# Mutating a nanobody against the chaperone DnaK

The target was the molecular chaperone DnaK from Pelagibaculum spongiae, possibly a single domain of it: MLGIRYKKLRWWLQIMASNQLIQDTLDSLREQLQAELVQGNDSAAAVELDQNKVGRLSRMDAMQQQAMQQARLRSIQKRLSDIHRAEEALQHDEYGLCEECGEAISKQRMQVRPESVLCIGCAEKMEH

The starting binder was a nanobody of 124 residues: QVQLVESGGGLVQAGDSLTLSCAASGRTSILPVMGWFRQHPGKEREFVASIRANSGKTYYADSVKGRFTISRDDVKNMVYLQMNSLKPEDTAVYYCAAPDQLPVFFDEEFFQYWGQGTQVTVSS

Predicted complex (target, then binder):
């Protein structure tokens, strides 16, 4: 079994070979999230307009839907910010390294969330 | 289920050109990426080239840039690898491969569909 030093070196070499794919994937993700941000803003505005047409129970449902949409929009905005940080890491040959602890972020986490700049352990600490 | 079938391998001399083909079948939706890996004797498979379905963007391993060209025919569901200026170190089994979703890395573990491989041998 290779030691942690060898795993980091192999991981690094594989990231370097993928640099253009990583940038193109981040570009595609940014475009998708920007489109979802615009769509989410339109849906939030539409919900506000409809509140004047419905009764109290339906108004409570609309407020809950608006709160869920606002939380989704905040998540999208955070992911867009993380894309920028991931791009800076890529430009400095640091992509895939956790900003807090310096350890390699798992390839599986990067595959699911290519904008990740923290390993899962550090991300959980920052939320608390 | 996706099936990939390679063809076009063979024995050539250094400096020759060769075109590999990969036919994809088994589903109607376009695979987001199709590409080529190769495996030298006794080594792990390594990435060679890939092409994205929608944008047509291409990616190459440094060892083949400028010599190999990947292309795609969406009507025929075919991917081609034009290999020019072949060298003896290009001798390998070449595999057509595709992932289920857009990969972040060109590691073989992120590619789910593989052909059986076609041998390319370049003699000096």
């Amino acid at each position: 079994m290779l030691g942690i030093r060898y795993k980091k070196l192999r991981w690094w070499l594989q990231i370097m070979a993928s640099n253009q794919l990583i940038q193109d994937t981040l570009d595609s993700l940014r475009e998708q999230l920007q489109a979802e941000l615009v769509q989410g803003n339109d849906s939030a505005a539409a919900v506000e307009l409809d509140q004047n047409k419905v009764g109290r129970l339906s108004r409570m449902d609309a407020m809950q839907q608006q709160a869920m949409q606002q939380a989704r929009l905040r998540s999208i905005q955070k992911r867009l910010s993380d894309i920028h940080r991931a791009e800076e890491a890529l430009q400095h040959d640091e992509y895939g390294l956790c900003e807090e602890c310096g350890e390699a972020i798992s390839k599986q986490r990067m595959q699911v969330r290519p904008e990740s700049v923290l390993c899962i352990g550090c991300a959980e600490k920052m939320e608390h | 289920q996706v099936q990939l079938v390679e063809s076009g391998g063979g024995l050539v001399q250094a400096g020759d050109s060769l075109t590999l083909s990969c036919a994809a079948s088994g589903r109607t939706s376009i695979l987001p990426v199709m590409g080529w890996f190769r495996q030298h004797p006794g080594k792990e498979r390594e990435f060679v080239a890939s092409i994205r379905a929608n944008s047509g963007k291409t990616y190459y391993a440094d060892s083949v840039k400028g010599r190999f060209t990947i292309s795609r025919d969406d009507v025929k569901n075919m991917v081609y690898l034009q290999m020019n200026s072949l060298k003896p170190e290009d001798t390998a089994v070449y595999y057509c491969a595709a992932p289920d979703q857009l990969p972040v890395f060109f590691d073989e573990e992120f590619f789910q569909y593989w052909g059986q491989g076609t041998q390319v041998t370049v003699s000096s």

The site was largely helical. The nanobody's CDR2 loop lay against target residues Gln20, Leu21, Asp24 and Ser28, while CDR3 reached nonpolar side chains such as Ile15, Leu21 and Met110, along with Lys107 and Gln111. Residues are numbered sequentially along each chain, without an antibody numbering scheme.

All structures and binding effects here were computed, not measured, and may be mistaken. Each design added mutations to the running best, initially the starting nanobody, and was compared with it.

Design 1. Phe105 to Lys with Phe110 to Asp was predicted to impair binding. Phe105 had rested against the target's Ile15, Lys107 and Met110, and Phe110 against its Lys107 and Gln111. The variant could not be placed reliably. Charged groups are costly to bury and may have been poor substitutes for the rings, though the two effects could not be separated.

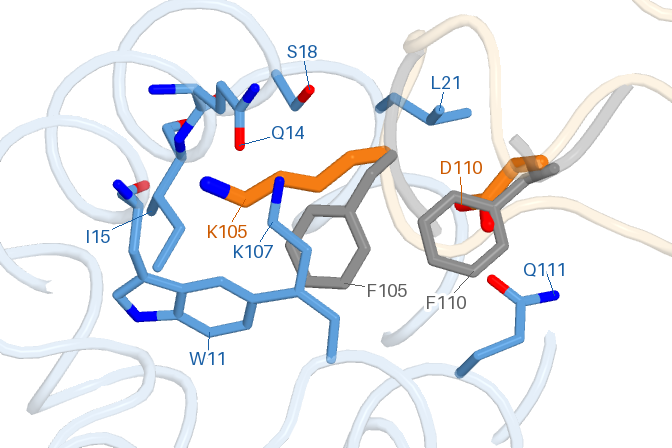
Phe105 to Lys and Phe110 to Asp, overlaid on the earlier pose near target Ile15, Lys107 and Gln111, with old side chains gray, new ones orange and target residues blue. The close-ups each come from a single predicted structure, whose polar contacts are dashed; the text follows the consensus of the predictions, so the two can differ.

Design 2. Changing only Phe110 to Trp was predicted to impair binding. Tryptophan kept the aromatic character that had met the target's Lys107 and Gln111, yet no dependable pose emerged. Its larger double ring may not have fitted the same space.

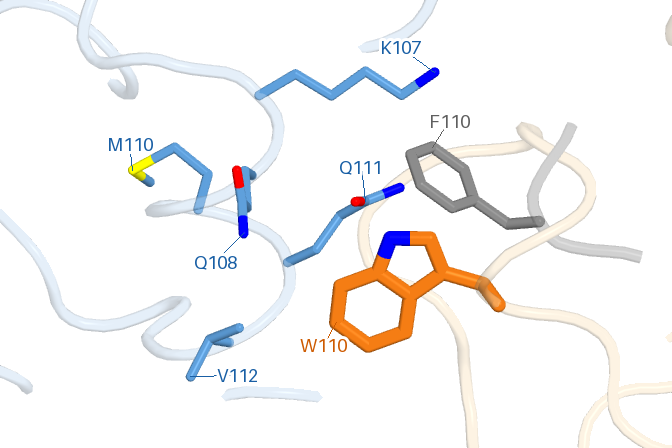
Phe110 to Trp beside target Lys107, Met110 and Gln111.

Design 3. Tyr59 to Thr and Asp107 to Ser together were predicted to impair binding. In CDR2, Tyr59 had lain against the target's Gln20, Leu21 and Asp24 and hydrogen bonded to Asp24. In CDR3, Asp107 had formed a salt bridge with target Lys107. The new pose was uncertain, but threonine lacks tyrosine's reach and serine has no charge, so either could have mattered.

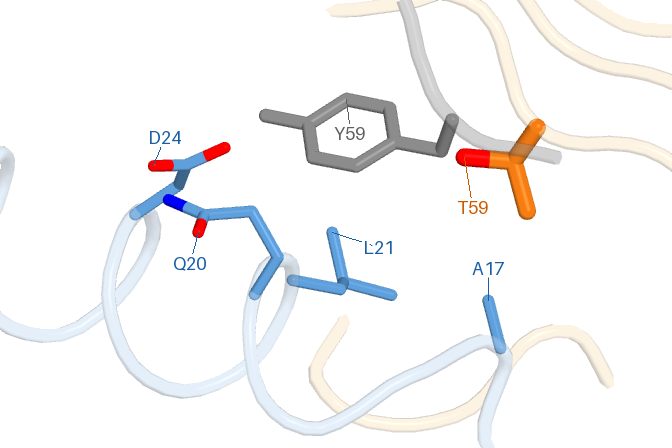
Tyr59 to Thr near target Gln20, Leu21 and Asp24.

Design 4. For Tyr59 to Trp with Phe105 to Arg, the prediction was impaired binding. The complex was too uncertain to read new contacts from. Tryptophan lacked the hydroxyl that tyrosine could offer target Asp24, and arginine put a positive charge where a ring had met target Ile15, Lys107 and Met110. Both were plausible liabilities.

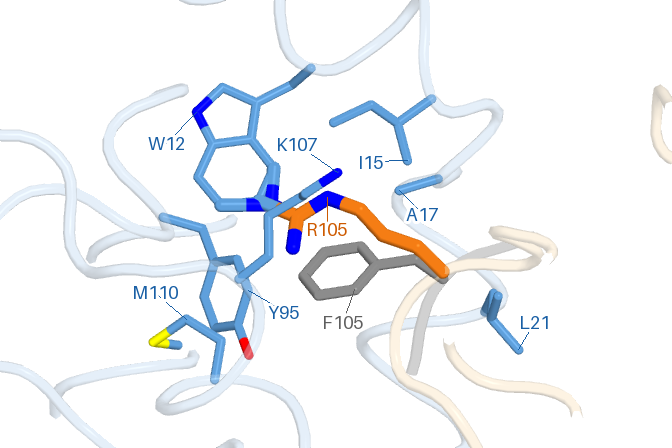
Phe105 to Arg near target Ile15, Lys107 and Met110.

Design 5. Phe110 to Arg was predicted to impair binding. No reliable pose was found, but the old ring had lain against target Lys107, where another positive charge might be repelled. Since neutral tryptophan had also fared poorly, shape probably mattered too. The starting nanobody remained the running best.

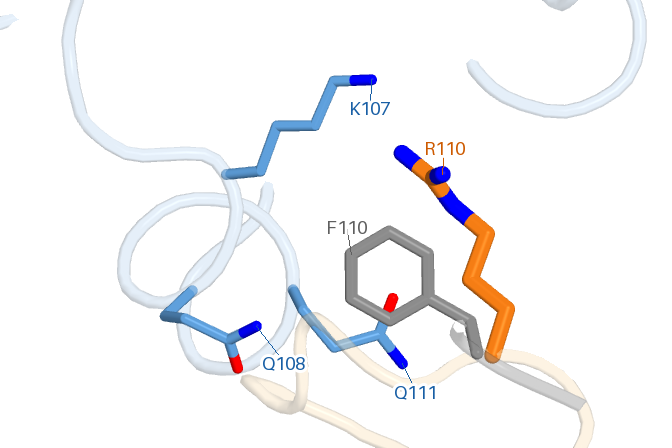
Phe110 to Arg, overlaid on the earlier pose beside target Lys107 and Gln111.

Design 6. Arg52 to Phe with Phe105 to Leu was predicted to improve binding, and this became the running best. Arg52 had touched the target's Asp24 and hydrogen bonded to Ser28. Phe52 instead spread across Leu21, Asp24, Thr25 and Ser28. Leu105 kept target Ile15 but exchanged Lys107 and Met110 for Trp11 and Gln14. Elsewhere, the binder's Asn54 gained a hydrogen bond to target Glu31, while its Leu102 and Val104 lost backbone hydrogen bonds to target Gln111. Better nonpolar packing may have outweighed the lost bonds, but neither mutation could be credited alone.

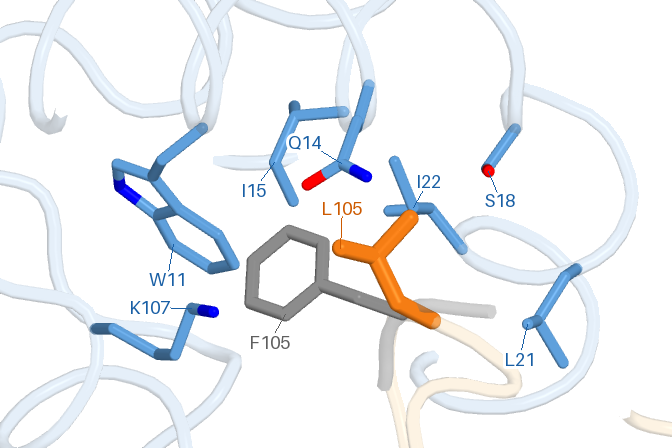
Phe105 to Leu among target Trp11, Gln14, Ile15 and Lys107.

Design 7. Phe52 to Leu with Gln101 to Met was predicted to impair binding severely. Phe52 had covered the target helix from Leu21 to Ser28, and Gln101 in CDR3 had touched target Gln111 and Val112. The variant had no trustworthy pose. Leucine may have covered the helix less well than a flat ring, or methionine may have suited its surroundings less than the polar glutamine.

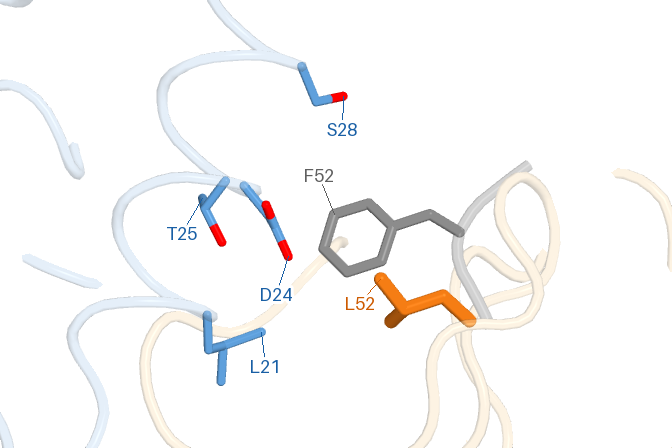
Phe52 to Leu facing target Leu21, Asp24, Thr25 and Ser28.

Design 8. Leu105 to Tyr, on its own, was predicted to impair binding. The side chain left the target's Trp11, Gln14 and Ile15 and lay against Lys107. The backbone hydrogen bonds to target Gln111 returned, but the binder's Phe52 lost target Ser28 and its Gln101 lost Gln111 and Val112. The tyrosine's hydroxyl-tipped ring may have suited this patch less than a purely nonpolar side chain.

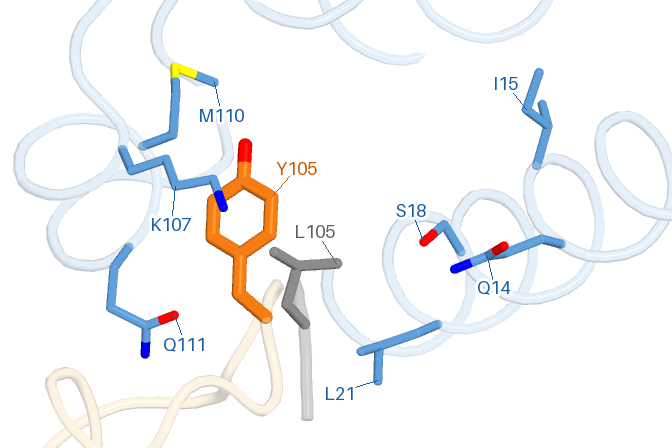
Leu105 to Tyr near target Gln14, Ile15 and Lys107.

Design 9. Combining Asn54 to Phe with Phe110 to Glu was predicted to impair binding greatly, and left the pose unresolved. Phenylalanine could not reproduce the side-chain hydrogen bonding of Asn54, which had bonded to target Glu31. Glutamate removed a ring that by now touched target Trp11 as well as Lys107 and Gln111. Any attraction to that lysine apparently did not compensate.

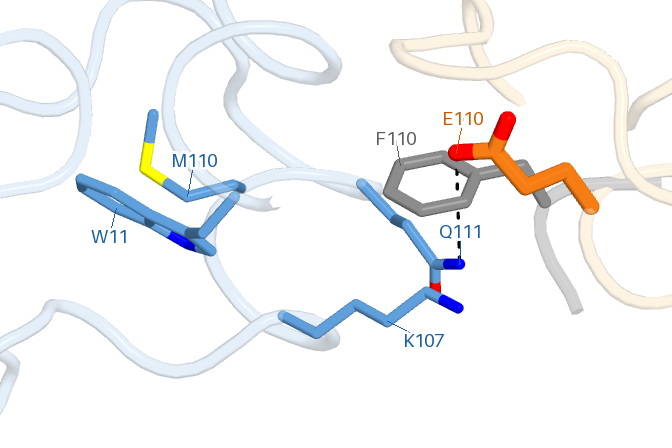
Phe110 to Glu near target Trp11, Lys107 and Gln111.

Design 10. The single mutation Pro103 to Arg was predicted to impair binding sharply. The backbone of this CDR3 proline had hydrogen bonded to target Thr25, and the variant could not be positioned with confidence. Proline restricts backbone rotation, so it may have held the loop in a shape that presented this bond and the neighbouring side chains.

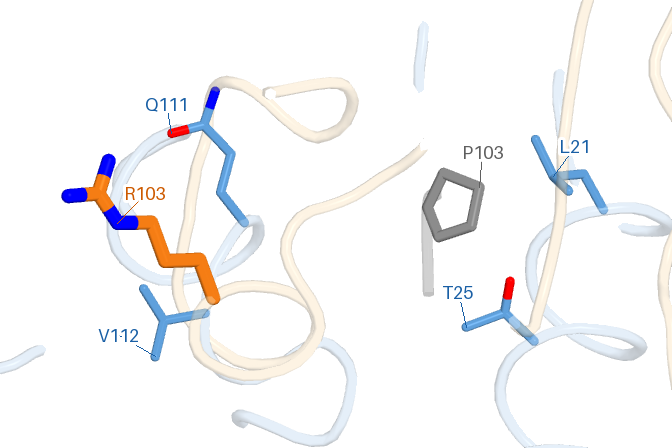
Pro103 to Arg, overlaid on the earlier pose near target Leu21 and Thr25.

Design 11. With Leu102 to Lys and Leu105 to Gly, binding was predicted to be greatly impaired. Leu102 had nestled against the target's Thr25, Ser28 and Leu29, and Leu105 against Trp11, Gln14 and Ile15. No dependable pose was obtained. Charging one leucine position and stripping the side chain from the other probably removed much of CDR3's hydrophobic contact.

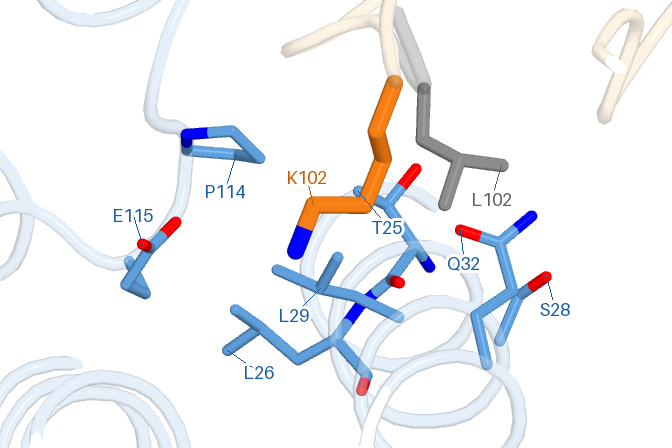
Leu102 to Lys, overlaid on the earlier pose near target Thr25, Ser28 and Leu29.

Design 12. Leu102 to Gln alone was predicted to impair binding. The nanobody shifted, and residue 102 gave up the target's Thr25, Ser28 and Leu29 for a backbone hydrogen bond to Gln111. The binder's Phe52 lost target Asp24 and Ser28, and its Asn54 lost Glu31. This suggested that a nonpolar residue at 102 helped seat both loops on the helix.

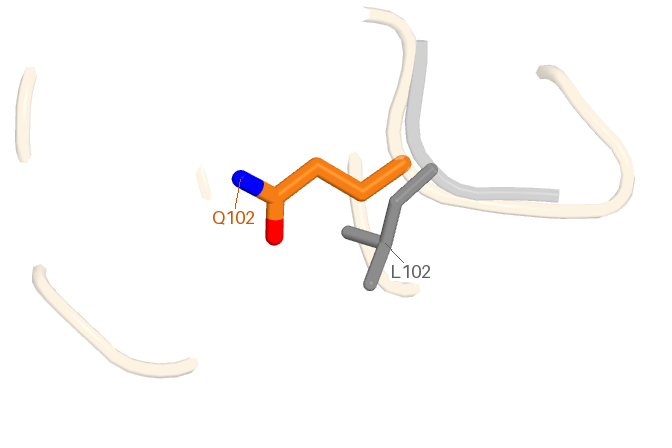
Leu102 to Gln, with the earlier binder overlaid on the new pose and no target residue close enough to be drawn.

Design 13. Lys57 to Arg was predicted to leave binding about the same. This CDR2 residue kept its salt bridge with target Asp24 and also reached Gln20, as did the binder's Tyr59. Either positive side chain seemed to serve, and the added contacts brought no clear benefit. Design 6 remained the running best.

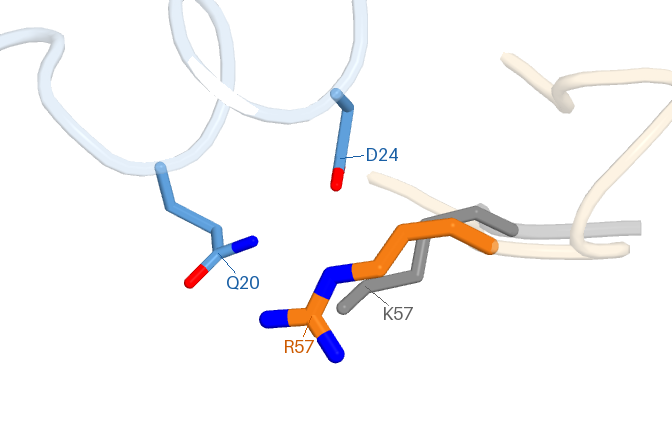
Lys57 to Arg beside target Gln20 and Asp24.

Design 14. Phe106 to Leu together with Phe110 to Leu was predicted to impair binding heavily. Phe106 had leaned on target Leu21, and Phe110 on target Trp11, Lys107 and Gln111. The variant's placement was unreliable. Both positions stayed hydrophobic, so the size or flatness of at least one ring may have mattered.

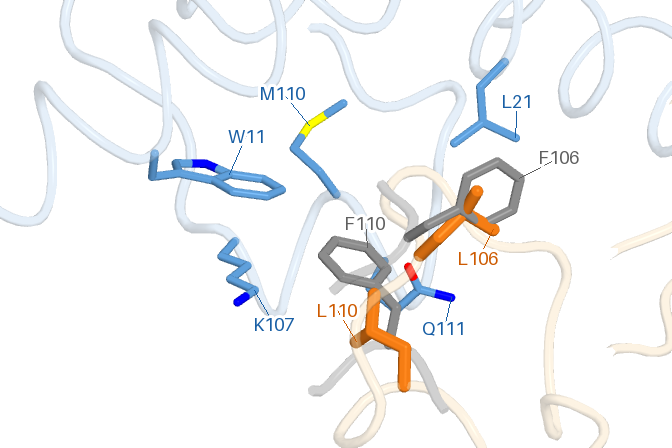
Phe106 to Leu and Phe110 to Leu near target Trp11, Leu21, Lys107 and Gln111.

Design 15. Pro32 to Gln with Phe106 to Leu was predicted to improve binding, giving a new running best. In CDR1, Pro32 had made no lasting contact, whereas the glutamine just grazed the target's Ser28 and Gln32. Leu106 still met target Leu21. Some interactions disappeared, including the binder's Asn54 bond to target Glu31 and its Asp107 salt bridge, so the contacts did not readily explain the gain. Leucine's acceptance at 106 did suggest that position 110 had been the problem in design 14.

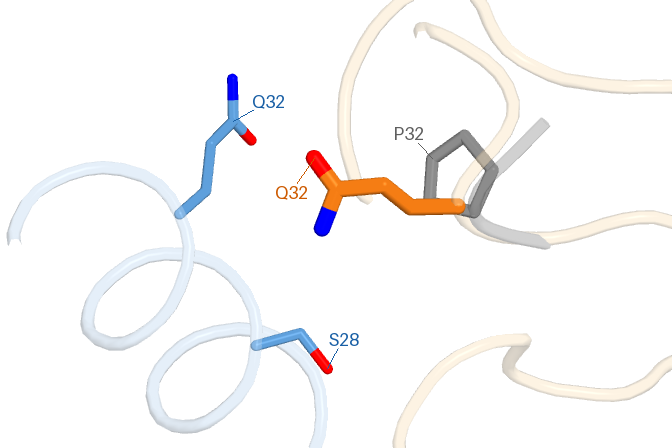
Binder Pro32 to Gln near target Ser28 and Gln32.

Design 16. Tyr59 to Arg with Pro103 to Ser was predicted to impair binding severely. Tyr59 had lain on target Leu21 and hydrogen bonded to Asp24 and the backbone of Gln20 and Leu21, while Pro103 had bonded to target Thr25. The new pose was indeterminate. Losing the tyrosine's hydroxyl-bearing ring, the proline's rigidity, or both could have been responsible.

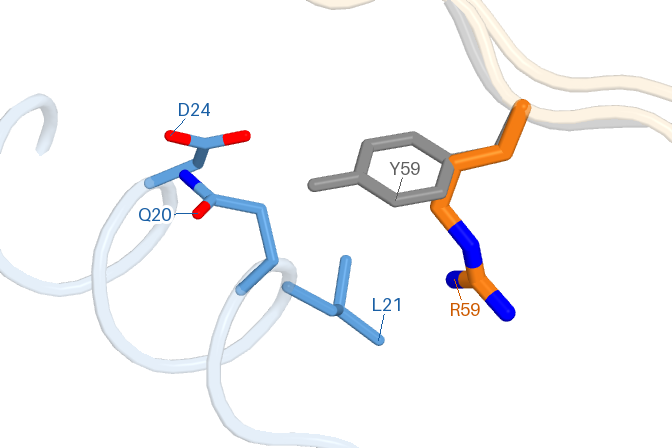
Tyr59 to Arg, overlaid on the earlier pose near target Gln20, Leu21 and Asp24.

Design 17. Pro99 to Ser was predicted to improve binding and was carried forward as the running best. Neither residue touched the target consistently. However, the binder's Pro103 gained contact with target Leu21, and its Asp107 regained the salt bridge with target Lys107. Its Tyr59 lost the bonds to the target backbone, and its Val104 lost Ile22. The effect was presumably indirect, with serine perhaps letting CDR3 settle differently.

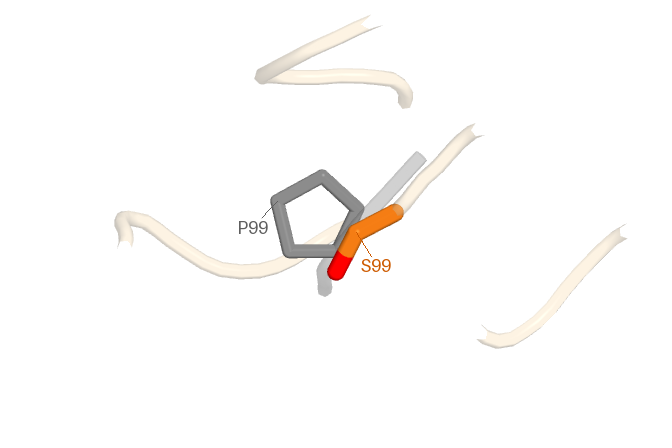
Pro99 to Ser, with no target residue close enough to be drawn.

Design 18. Ala53 to Thr with Leu105 to Phe was predicted to leave binding essentially unchanged, and was not kept. Position 53 in CDR2 made no steady contact before or after. Phe105 traded the target's Trp11 and Gln14 for Ile15 and Lys107, and the binder's Pro103 lost target Leu21. Either nonpolar residue seemed workable at 105, hinting that Phe52 had contributed more in design 6.

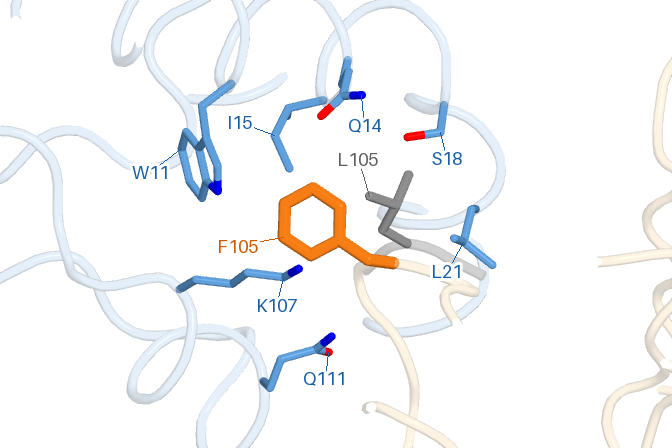
Leu105 to Phe among target Trp11, Gln14, Ile15 and Lys107.

The best design overall was design 17: QVQLVESGGGLVQAGDSLTLSCAASGRTSILQVMGWFRQHPGKEREFVASIFANSGKTYYADSVKGRFTISRDDVKNMVYLQMNSLKPEDTAVYYCAASDQLPVLLDEEFFQYWGQGTQVTVSS

It carried Pro32 to Gln, Arg52 to Phe, Pro99 to Ser, Phe105 to Leu and Phe106 to Leu. It was predicted to bind far better than the starting nanobody, with moderate confidence in the modelled interface.

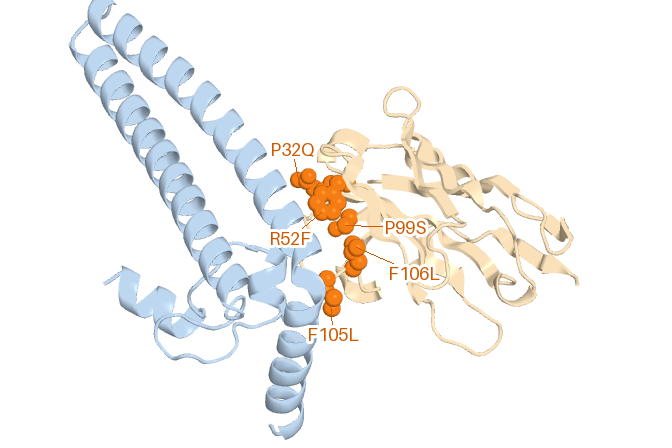
The final complex, with the target pale blue, the binder pale orange and side chains that differ from the start as orange spheres.

Against this target, the predictions favored nonpolar coverage of the helix from Leu21 to Leu29, supplied by the binder's aromatic Phe52, aliphatic Leu102 and Leu106, and rigid Pro103. A second patch around target Trp11 was met by Val104 and Leu105, with phenylalanine also tolerated at 105. Polar partners completed the interface: Tyr59 and a positive residue at 57 for target Asp24, Asp107 and Glu109 for target Lys107, and the binder's Gln32 hydrogen bonded to the target's Gln32. Away from the contacts, serine was favored over proline at 99.

The predictions disfavored polar or charged side chains at 102 and 105, and every design that replaced Tyr59, Pro103 or Phe110, even though Phe110 was not among the final contacts. That evidence was firmest at 102, 103, 105 and 110, where mutations were tested singly.